The target is a DUF1488 domain-containing protein from Sphingobium phenoxybenzoativorans, and the sequence shown may be only one domain of it. DUF marks a domain of unknown function. The binder is a nanobody, a single antibody domain that reaches its target mainly through three loops: CDR1, CDR2 and CDR3. Every structure and every binding outcome here is computed from modelled complexes of the two proteins; none is measured.

Target sequence: MGRIKLTFDWANARAKDGALWIDCHDGSNIVAKISQDTMNAAIKGASSDLIDHERGRRQWLETAIRRRYIATRASGGATKRRPDHVEVLIVGKEDFA

Starting nanobody: QVQLVESGGGLVQAEGSLRLSCLVSGDFLFLFYMGWYRQAPGKQREFVARINSFGETKYADSVRGRFTISKDNSKKTLYLQMGSLQPEDTAVYYCRLSTLSDYWGQGTQVTVSS

Modelled complex:
Amino acid sequence: MGRIKLTFDWANARAKDGALWIDCHDGSNIVAKISQDTMNAAIKGASSDLIDHERGRRQWLETAIRRRYIATRASGGATKRRPDHVEVLIVGKEDFA
Amino acid sequence: QVQLVESGGGLVQAEGSLRLSCLVSGDFLFLFYMGWYRQAPGKQREFVARINSFGETKYADSVRGRFTISKDNSKKTLYLQMGSLQPEDTAVYYCRLSTLSDYWGQGTQVTVSS
């Protein structure tokens, strides 16, 4: 199993409909969605040392998005598709380990 | 953009009290922590206190038991109640908002005279 090539466009991260939306790429366009409720639940289990700094917060989020990405591929690709052919990854609390 | 405006600093006698406020304005993505830091002349900026989105707090050992951090989400305001102030608490106090990015206020001077 090779290293996943999922890259993130933090410059275009945006708040919409009570969620964080982050553009990602694996050779195709992907959007990750993390609701405020999911974030709130996940923060309770997070190491404060990790998420105290901006870089650590981004890595923490990226790790969760990668877990959802892998899980979605393992289950046969039950992803939310937008009409413009952008795959949507809906990140849940379970993705934050 | 996000702006943080501190207020409530000033000159106070030793053993006195002050309450600092930090008003947050602008749009931001997800709140992780809000906090207070301070910098005395010739020293590095140091952590004082922080509060997460659930109200859980952390304090520097030097202020534990004397300072209380709190927030009012409806007013978008962070507070630092400082009691039993000592000359060693003299510093510029900075508000920090930690979202996906870190934002800092311009600081408010606290001077504790003996």

Residues are numbered sequentially along each chain, not by an antibody scheme.

The modelled site has two characters. One is greasy: the target's W10, A13, A15, L20, M39, I43, I51 and W60 offer nonpolar surface. The other is charged: D52, E54 and R57 sit close together, with K44 further along. In the starting design, CDR1 supplies mostly nonpolar side chains (L29, F30, F32, Y33), CDR2 brings R50 and F54, and CDR3 brings R96, T99, L100 and D102.

Each mutant is built from the best design so far and compared with it. A substitution is carried forward only if the mutant is predicted to do better.

## Trial 1: D102F

D102 sits in the binder's CDR3. How would you tag the D102F mutant: better, worse or tie?

Prediction: Worse.

In the best design so far, the binder's D102 forms a salt bridge with the target's R57, though it also lies near the like-charged E54. The model doesn't place the mutant confidently, so F102's own contacts can't be read. A likely reason is that phenylalanine has no charge to offer R57. D102 stays.

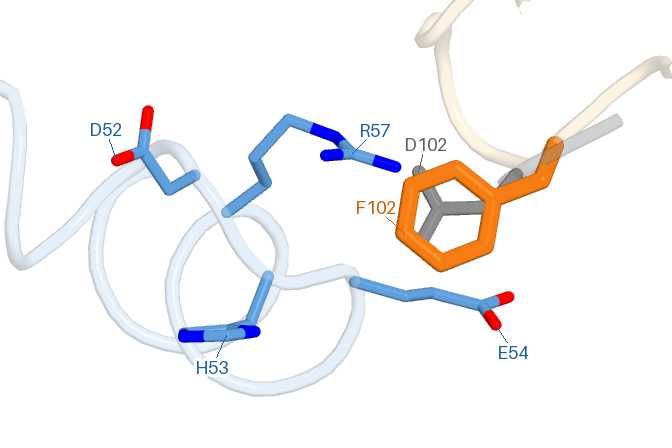
Close-up of D102F near the target's D52, H53, E54 and R57, with the old side chain gray, the new one orange and the target's residues blue. In every panel, a dashed line is a polar contact in that particular model; the text counts only contacts that most of the models share.

## Trial 2: D102T

Would you expect D102T, a small polar replacement at the same CDR3 position, to help this binder engage the target?

Prediction: No, it should hinder engagement.

Threonine is polar, unlike phenylalanine, but it is also uncharged. The salt bridge from the binder's D102 to the target's R57 is again what stands to be lost, and polarity alone is probably not a substitute for it. The mutant has no reliable modelled pose, so this remains an inference. The best design so far is unchanged.

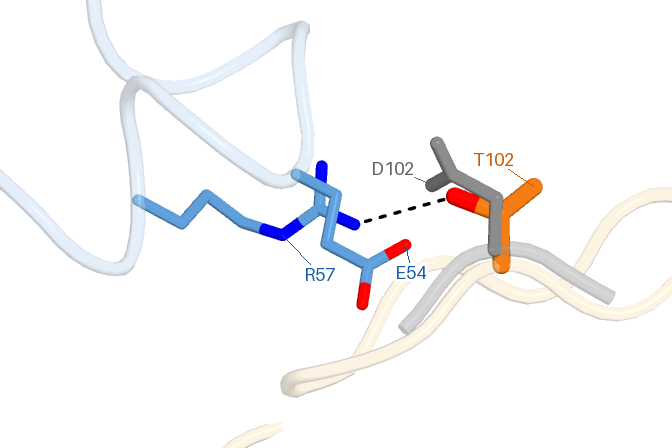
Close-up of D102T near the target's E54 and R57.

## Trial 3: T99E/D102Y

Two CDR3 residues change together here. Does T99E/D102Y weaken the interaction between the binder and the target?

Prediction: Yes, it weakens the interaction, and by a large margin.

Before the change, the binder's T99 makes a hydrogen bond to the target's R57 through its backbone, while D102 forms its salt bridge with the same arginine. The mutant's pose is too uncertain to show what replaces them. Tyrosine removes the negative charge at 102, which may contribute, but the pair was tried together, so the loss can't be assigned to either substitution. Neither is kept.

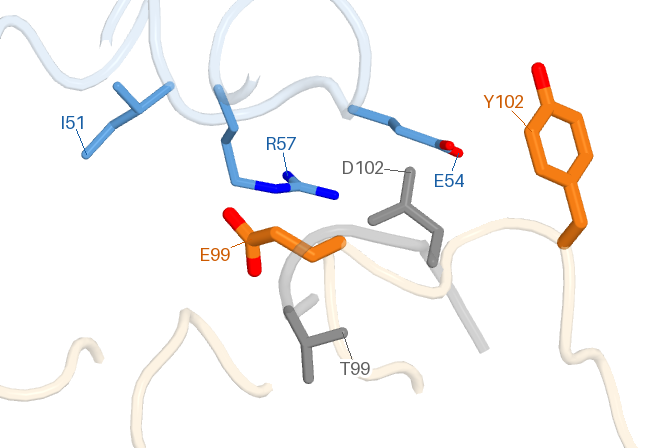
Close-up of T99E/D102Y, laid onto the earlier design's pose, near the target's I51, E54 and R57.

## Trial 4: F32D

F32 lies in the binder's CDR1. Should F32D be avoided?

Prediction: Yes, binding drops sharply.

In the best design so far, F32 is buried among the target's M39, I43, I51, R57 and W60, a largely nonpolar group. Aspartate is smaller and negatively charged, so it probably suits that greasy pocket badly, even with R57 at its edge. No trustworthy pose is available to show where D32 goes. F32 remains in place.

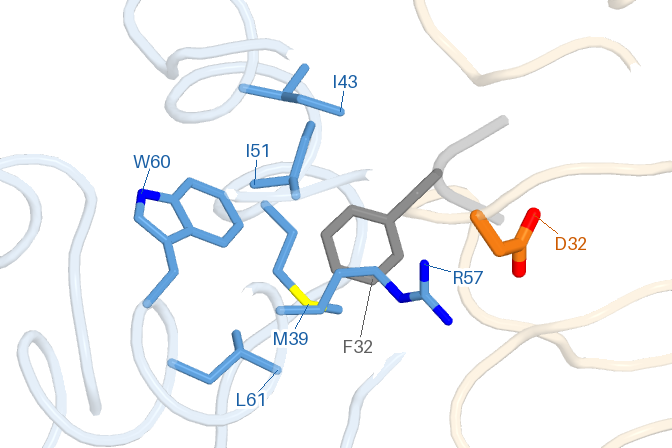
Close-up of F32D near the target's M39, I43, I51, R57, W60 and L61.

## Trial 5: D102Q

Back to CDR3. Is binding to the target preserved in the D102Q mutant?

Prediction: No, it's reduced.

Glutamine is longer than aspartate and can still form hydrogen bonds, but it carries no charge. The binder's D102 has a salt bridge with the target's R57 to lose, and the likely lesson is that a neutral polar group doesn't make up for it. Once more the model is unsure of the mutant's pose, so the new contacts are unknown. D102 is retained.

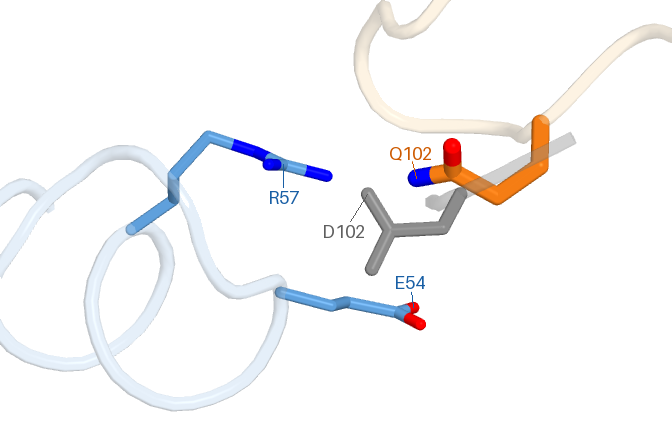
Close-up of D102Q near the target's E54 and R57.

## Trial 6: L31V/Y33F

Both of these residues are in CDR1. Is the L31V/Y33F mutant a better binder than the best design so far?

Prediction: Yes, it's the better binder.

The binder's L31 has only a marginal contact with the target's I43, and V31 has no lasting one. Y33 lies against the target's I51 and D52; F33 keeps the I51 contact. Phenylalanine lacks tyrosine's polar hydroxyl, which may suit the nonpolar I51, but the contacts don't clearly explain the gain, and the two substitutions aren't separated. Both V31 and F33 are carried forward.

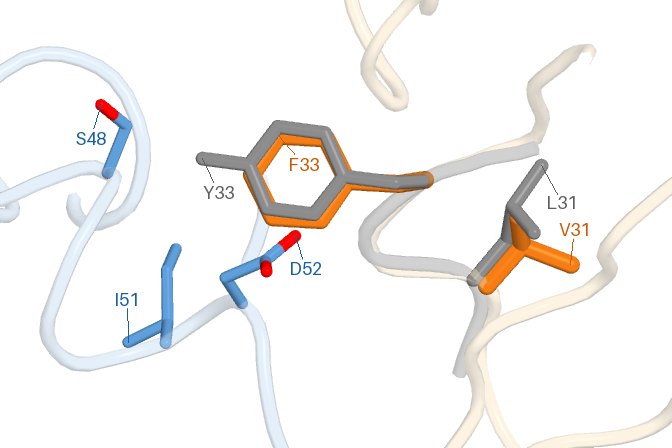
Close-up of L31V/Y33F near the target's S48, I51 and D52.

## Trial 7: S53R

S53 belongs to CDR2. Tag the S53R mutant: better, worse or tie?

Prediction: Tie.

The binder's S53 hydrogen-bonds to the target's N40, and R53 does the same despite being much larger and positively charged. Nearby, the binder's F33 gains contact with the target's S48, while R50 loses its hydrogen bond to that serine. With the N40 bond kept, the near-neutral result is plausible. A tie earns no promotion, so S53 stays.

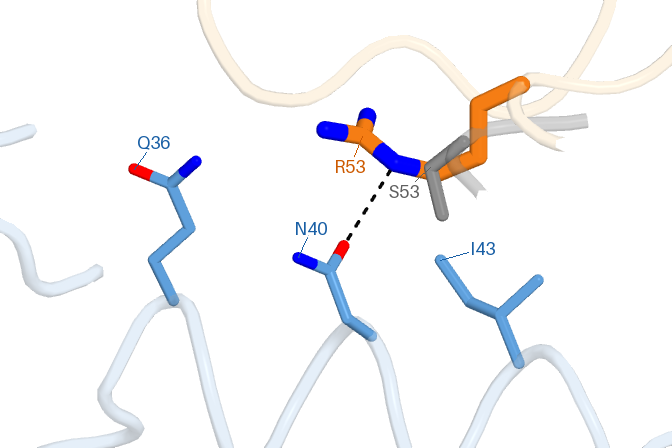
Close-up of S53R near the target's Q36, N40 and I43.

## Trial 8: E56Q

Would you expect E56Q, in the binder's CDR2, to help it engage the target?

Prediction: Yes, it should help.

The binder's E56 has no lasting contact with the target. Q56 makes light contact with the target's I43 and K44, although the binder's F33 loses its contact with I51. Charge doesn't account for the gain, since a negative glutamate might have been expected to suit the positive K44. The new contacts are a modest clue, not a full explanation. Q56 joins the best design so far.

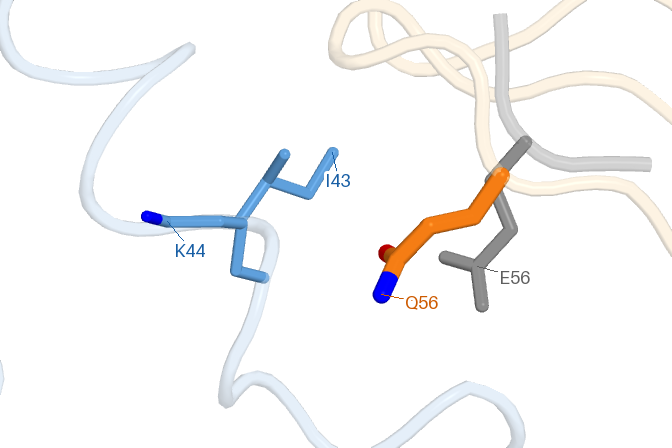
Close-up of E56Q near the target's I43 and K44.

## Trial 9: F30I

F30 is a CDR1 residue in a nonpolar patch. Does F30I weaken the interaction between the binder and the target?

Prediction: No, the interaction is essentially unaffected.

The binder's F30 touches the target's A19, L20, I34, Q36 and M39, and its backbone hydrogen-bonds to Q36. I30 keeps most of those side-chain contacts but loses I34 and the backbone bond. Isoleucine is also nonpolar, which probably lets it fill much of the same role without the aromatic ring. F30 stays, because matching the best is not beating it.

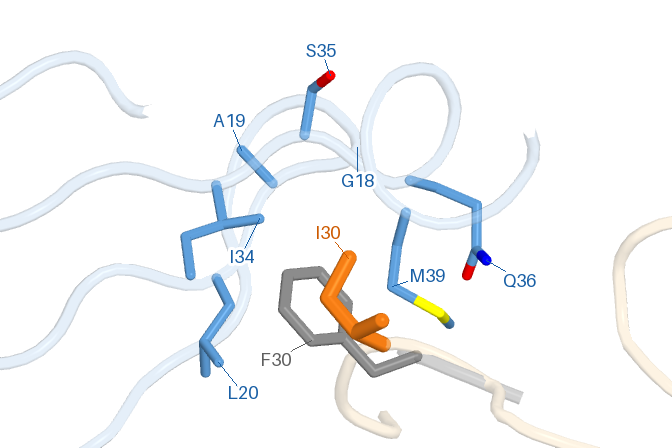
Close-up of F30I near the target's G18, A19, L20, I34, S35, Q36 and M39.

## Trial 10: L29S

L29, also in CDR1, rests against the target's A15. Should L29S be avoided?

Prediction: Yes, binding drops.

S29 makes only slight contact with A15. Elsewhere, the binder's F33 exchanges D52 for I51, F54 gains N40, F30 loses its backbone hydrogen bond to Q36, and S53 loses its bond to N40. Serine is smaller and more polar than leucine, so it likely covers the nonpolar A15 less well. L29 is kept.

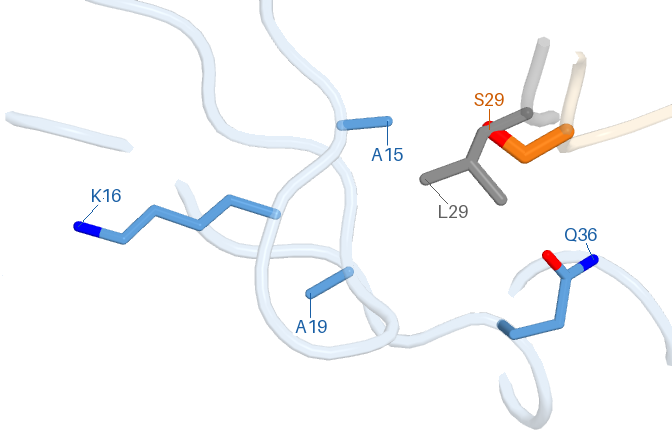
Close-up of L29S near the target's A15, K16, A19 and Q36.

## Trial 11: L100I

Leucine and isoleucine are isomers, so this CDR3 change is about shape. Is binding to the target preserved in the L100I mutant?

Prediction: No, it's reduced.

The binder's L100 packs against the target's W10 and L20. I100 keeps W10 but loses L20, even as its backbone gains a hydrogen bond to R58. S101 also bonds to R58, and F33 regains I51, while F30 loses its backbone bond to Q36. The differently branched side chain may simply fit less well beside L20. L100 remains.

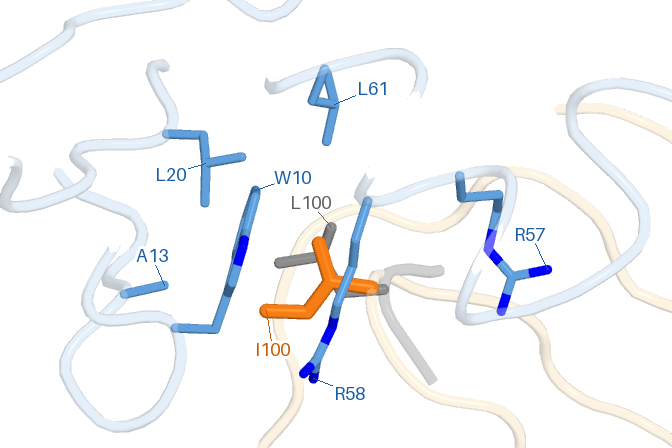
Close-up of L100I near the target's W10, A13, L20, R57, R58 and L61.

## Trial 12: F54R

Is the F54R mutant, changed in CDR2, a better binder than the best design so far?

Prediction: No, it's a poorer binder.

The binder's F54 lies against the target's K44. R54 reaches N40 instead, but its positive charge sits close to that of K44, and the binder's F30 loses its backbone hydrogen bond to Q36. Repulsion between the two like charges is a reasonable explanation for the drop. F54 is retained.

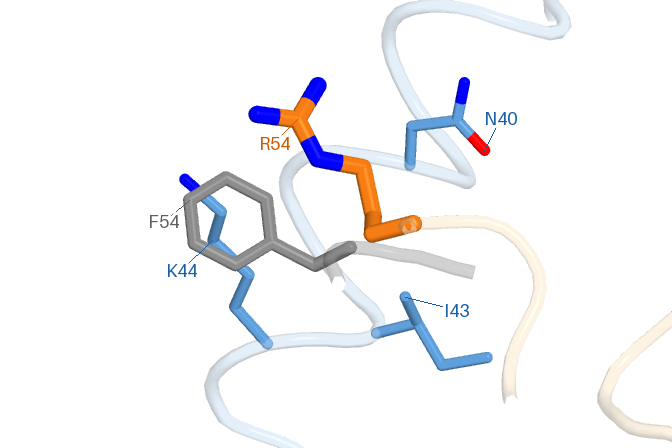
Close-up of F54R near the target's N40, I43 and K44.

## Trial 13: V31Y/L100Q

This mutant changes CDR1 and CDR3 at once. How would you tag V31Y/L100Q: better, worse or tie?

Prediction: Worse.

The binder's V31 had a backbone hydrogen bond to the target's Q36; Y31 only grazes I43. Q100 keeps W10 and gains a backbone bond to R58, but loses L20. L29 picks up G18, A19 and a backbone bond to Q36, whereas F30 loses its own bond to Q36, S53 its bond to N40, and R96 its salt bridge with D52. The blame can't be divided between the two substitutions. Both are dropped.

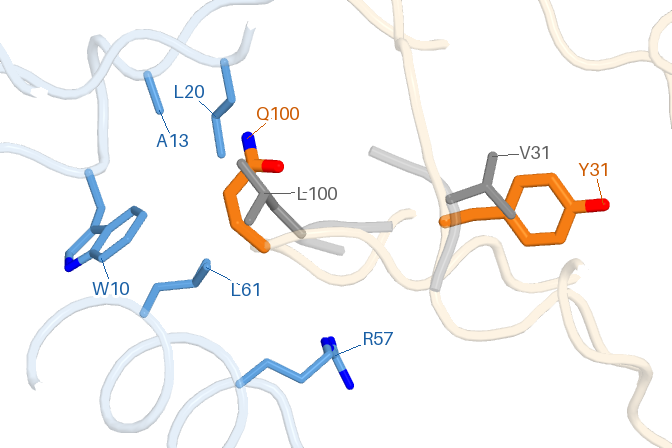
Close-up of V31Y/L100Q near the target's W10, A13, L20, R57 and L61.

## Trial 14: V31L

Here position 31 returns to its starting residue, while everything else in the best design so far stays. Would you expect V31L to help the binder engage the target?

Prediction: No, it should hinder engagement.

L31 swaps V31's backbone hydrogen bond to the target's Q36 for a faint contact with I43. F30 also loses its backbone bond to Q36. The binder's L29 gains A13 and R14, and F33 trades D52 for I51, yet the balance is unfavorable. Leucine's extra bulk may disturb the loop's backbone contacts. V31 stays.

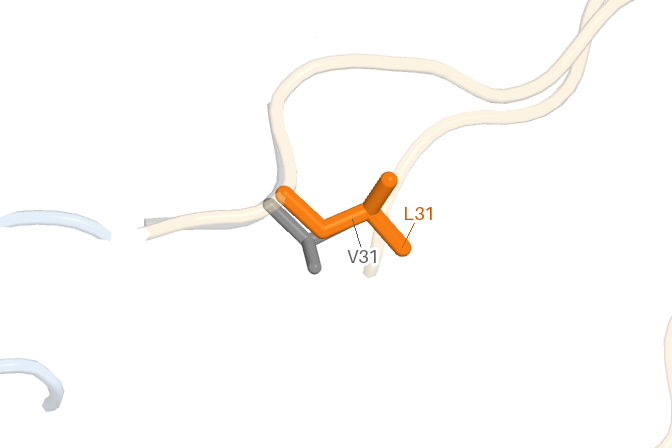
Close-up of V31L, where no target residue is close enough to be drawn.

## Trial 15: S98A

S98 is in CDR3, near the target's R57. Does S98A weaken the interaction between the binder and the target?

Prediction: No, the interaction tightens.

S98 has only a faint contact with R57, while A98 packs firmly against it. The binder's F33 also gains contact with the target's I51. Alanine is small and nonpolar, so it may sit more comfortably against the carbon-rich part of the arginine side chain than serine does. A98 is carried forward.

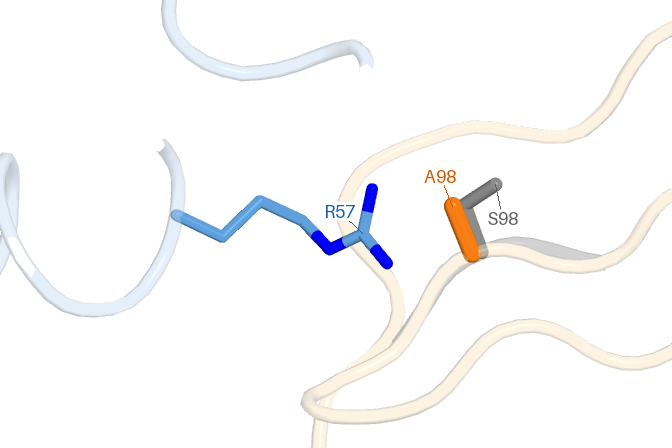
Close-up of S98A near the target's R57.

## Trial 16: T99R

Next door in CDR3, should T99R be avoided?

Prediction: No, it boosts binding.

Both T99 and R99 make a backbone hydrogen bond to the target's R57, so that contact can't explain the gain. The binder's R50 picks up packing against the target's S48, and F30 gives up S35. Neither shift makes an obvious case, and no contact from the new arginine side chain is seen. The reason stays open, but R99 enters the best design so far.

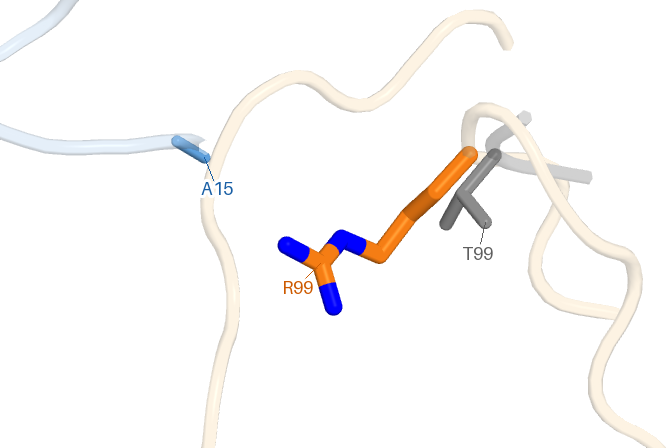
Close-up of T99R near the target's A15.

## Trial 17: R99W

Is binding to the target preserved in the R99W mutant?

Prediction: No, it's greatly reduced.

W99 still makes the backbone hydrogen bond to the target's R57, so the damage lies elsewhere. The binder's F30 loses I34 and its backbone bond to Q36, and V31 loses its bond to Q36 as well. L29 takes up a backbone bond to Q36 and touches G18, while F32 gains I51. Tryptophan's bulk may push CDR1 out of its favored arrangement. R99 is kept.

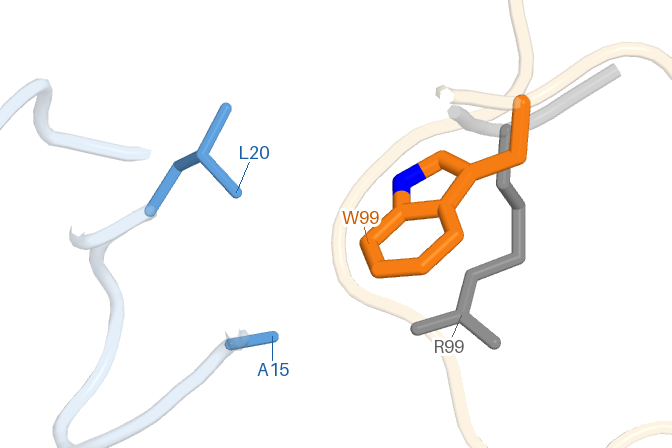
Close-up of R99W near the target's A15 and L20.

## Trial 18: F33A

F33 came in earlier with V31. Is the F33A mutant a better binder than the best design so far?

Prediction: No, it's a much poorer binder.

The binder's F33 packs against the target's I51 and D52, but A33 has just a trace of contact with D52. F30 gains A15 and A19 while losing I34, F32 trades L61 for I51, and V31 loses its backbone bond to Q36. Alanine is probably too small to fill the space the aromatic ring occupied. F33 stays.

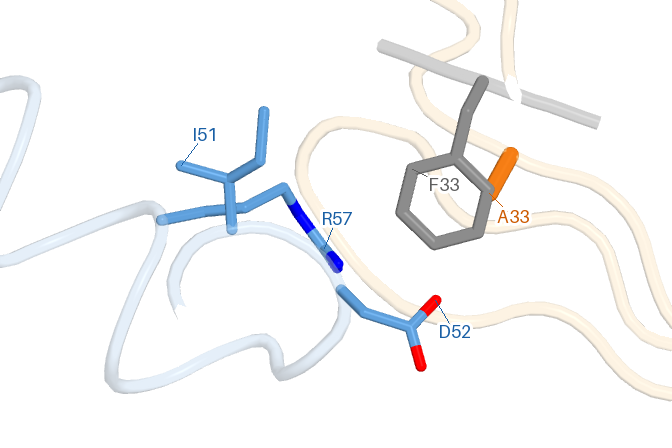
Close-up of F33A near the target's I51, D52 and R57.

## Trial 19: F30L/R96F

One change is in CDR1, the other in CDR3. Tag the F30L/R96F mutant: better, worse or tie?

Prediction: Worse.

L30 keeps the target's L20, M39 and the backbone bond to Q36, and gains A15 and A19, but loses I34 and L61. The binder's R96 had a salt bridge with the target's D52 and a side-chain hydrogen bond to its backbone; F96 has no lasting contact. Losing that positive charge is a plausible cause, though the pair isn't separated. Neither substitution is adopted.

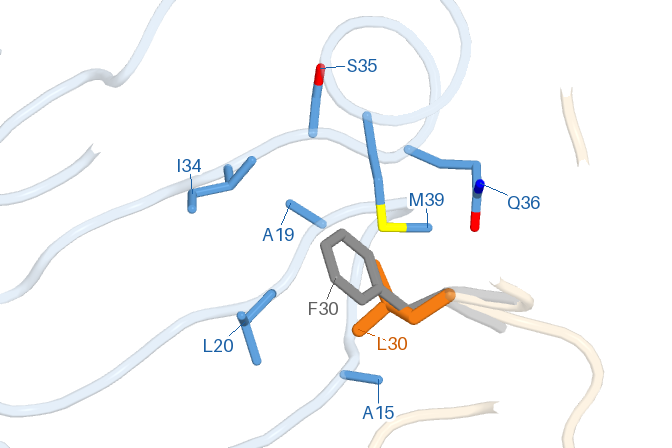
Close-up of F30L, from the F30L/R96F mutant, near the target's A15, A19, L20, I34, S35, Q36 and M39.

## The final design

The overall best is the design reached with T99R. It carries L31V, Y33F, E56Q, S98A and T99R, and is predicted to bind far better than the start.

Final nanobody: QVQLVESGGGLVQAEGSLRLSCLVSGDFLFVFFMGWYRQAPGKQREFVARINSFGQTKYADSVRGRFTISKDNSKKTLYLQMGSLQPEDTAVYYCRLARLSDYWGQGTQVTVSS

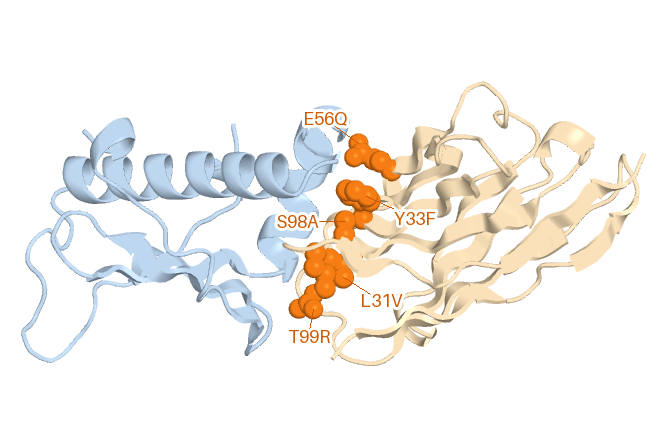
The whole final complex, with the target pale blue, the binder pale orange and the side chains that differ from the start shown as orange spheres.

## What this target wants from a binder

The predictions favor a nonpolar CDR1. At 32 and 33, keep phenylalanine: an acid at 32 and alanine at 33 are both predicted to cost a great deal. Position 29 favors leucine over serine. Position 30 tolerates isoleucine; leucine there was tried only alongside R96F, so its own effect is unknown. Position 31 favors valine over leucine in the improved design.

In CDR3, keep the acid at 102, facing the target's R57. Phenylalanine, threonine and glutamine all fall short, and tyrosine fails in a pair. R96 pairs with the target's D52 and looks worth keeping, though its loss was never tested alone. Leucine at 100 covers W10 and L20 better than isoleucine does. Alanine suits 98. Arginine is favored at 99 over threonine and, strongly, over tryptophan, for reasons the contacts leave unclear.

In CDR2, keep F54 and avoid a positive charge there, beside the target's K44. Glutamine is preferred to glutamate at 56, where the final model shows it hydrogen-bonding to K44's backbone. Position 53 accepts serine or arginine equally. In short, the predictions favor greasy side chains over the nonpolar patch, and opposite charges facing D52 and R57.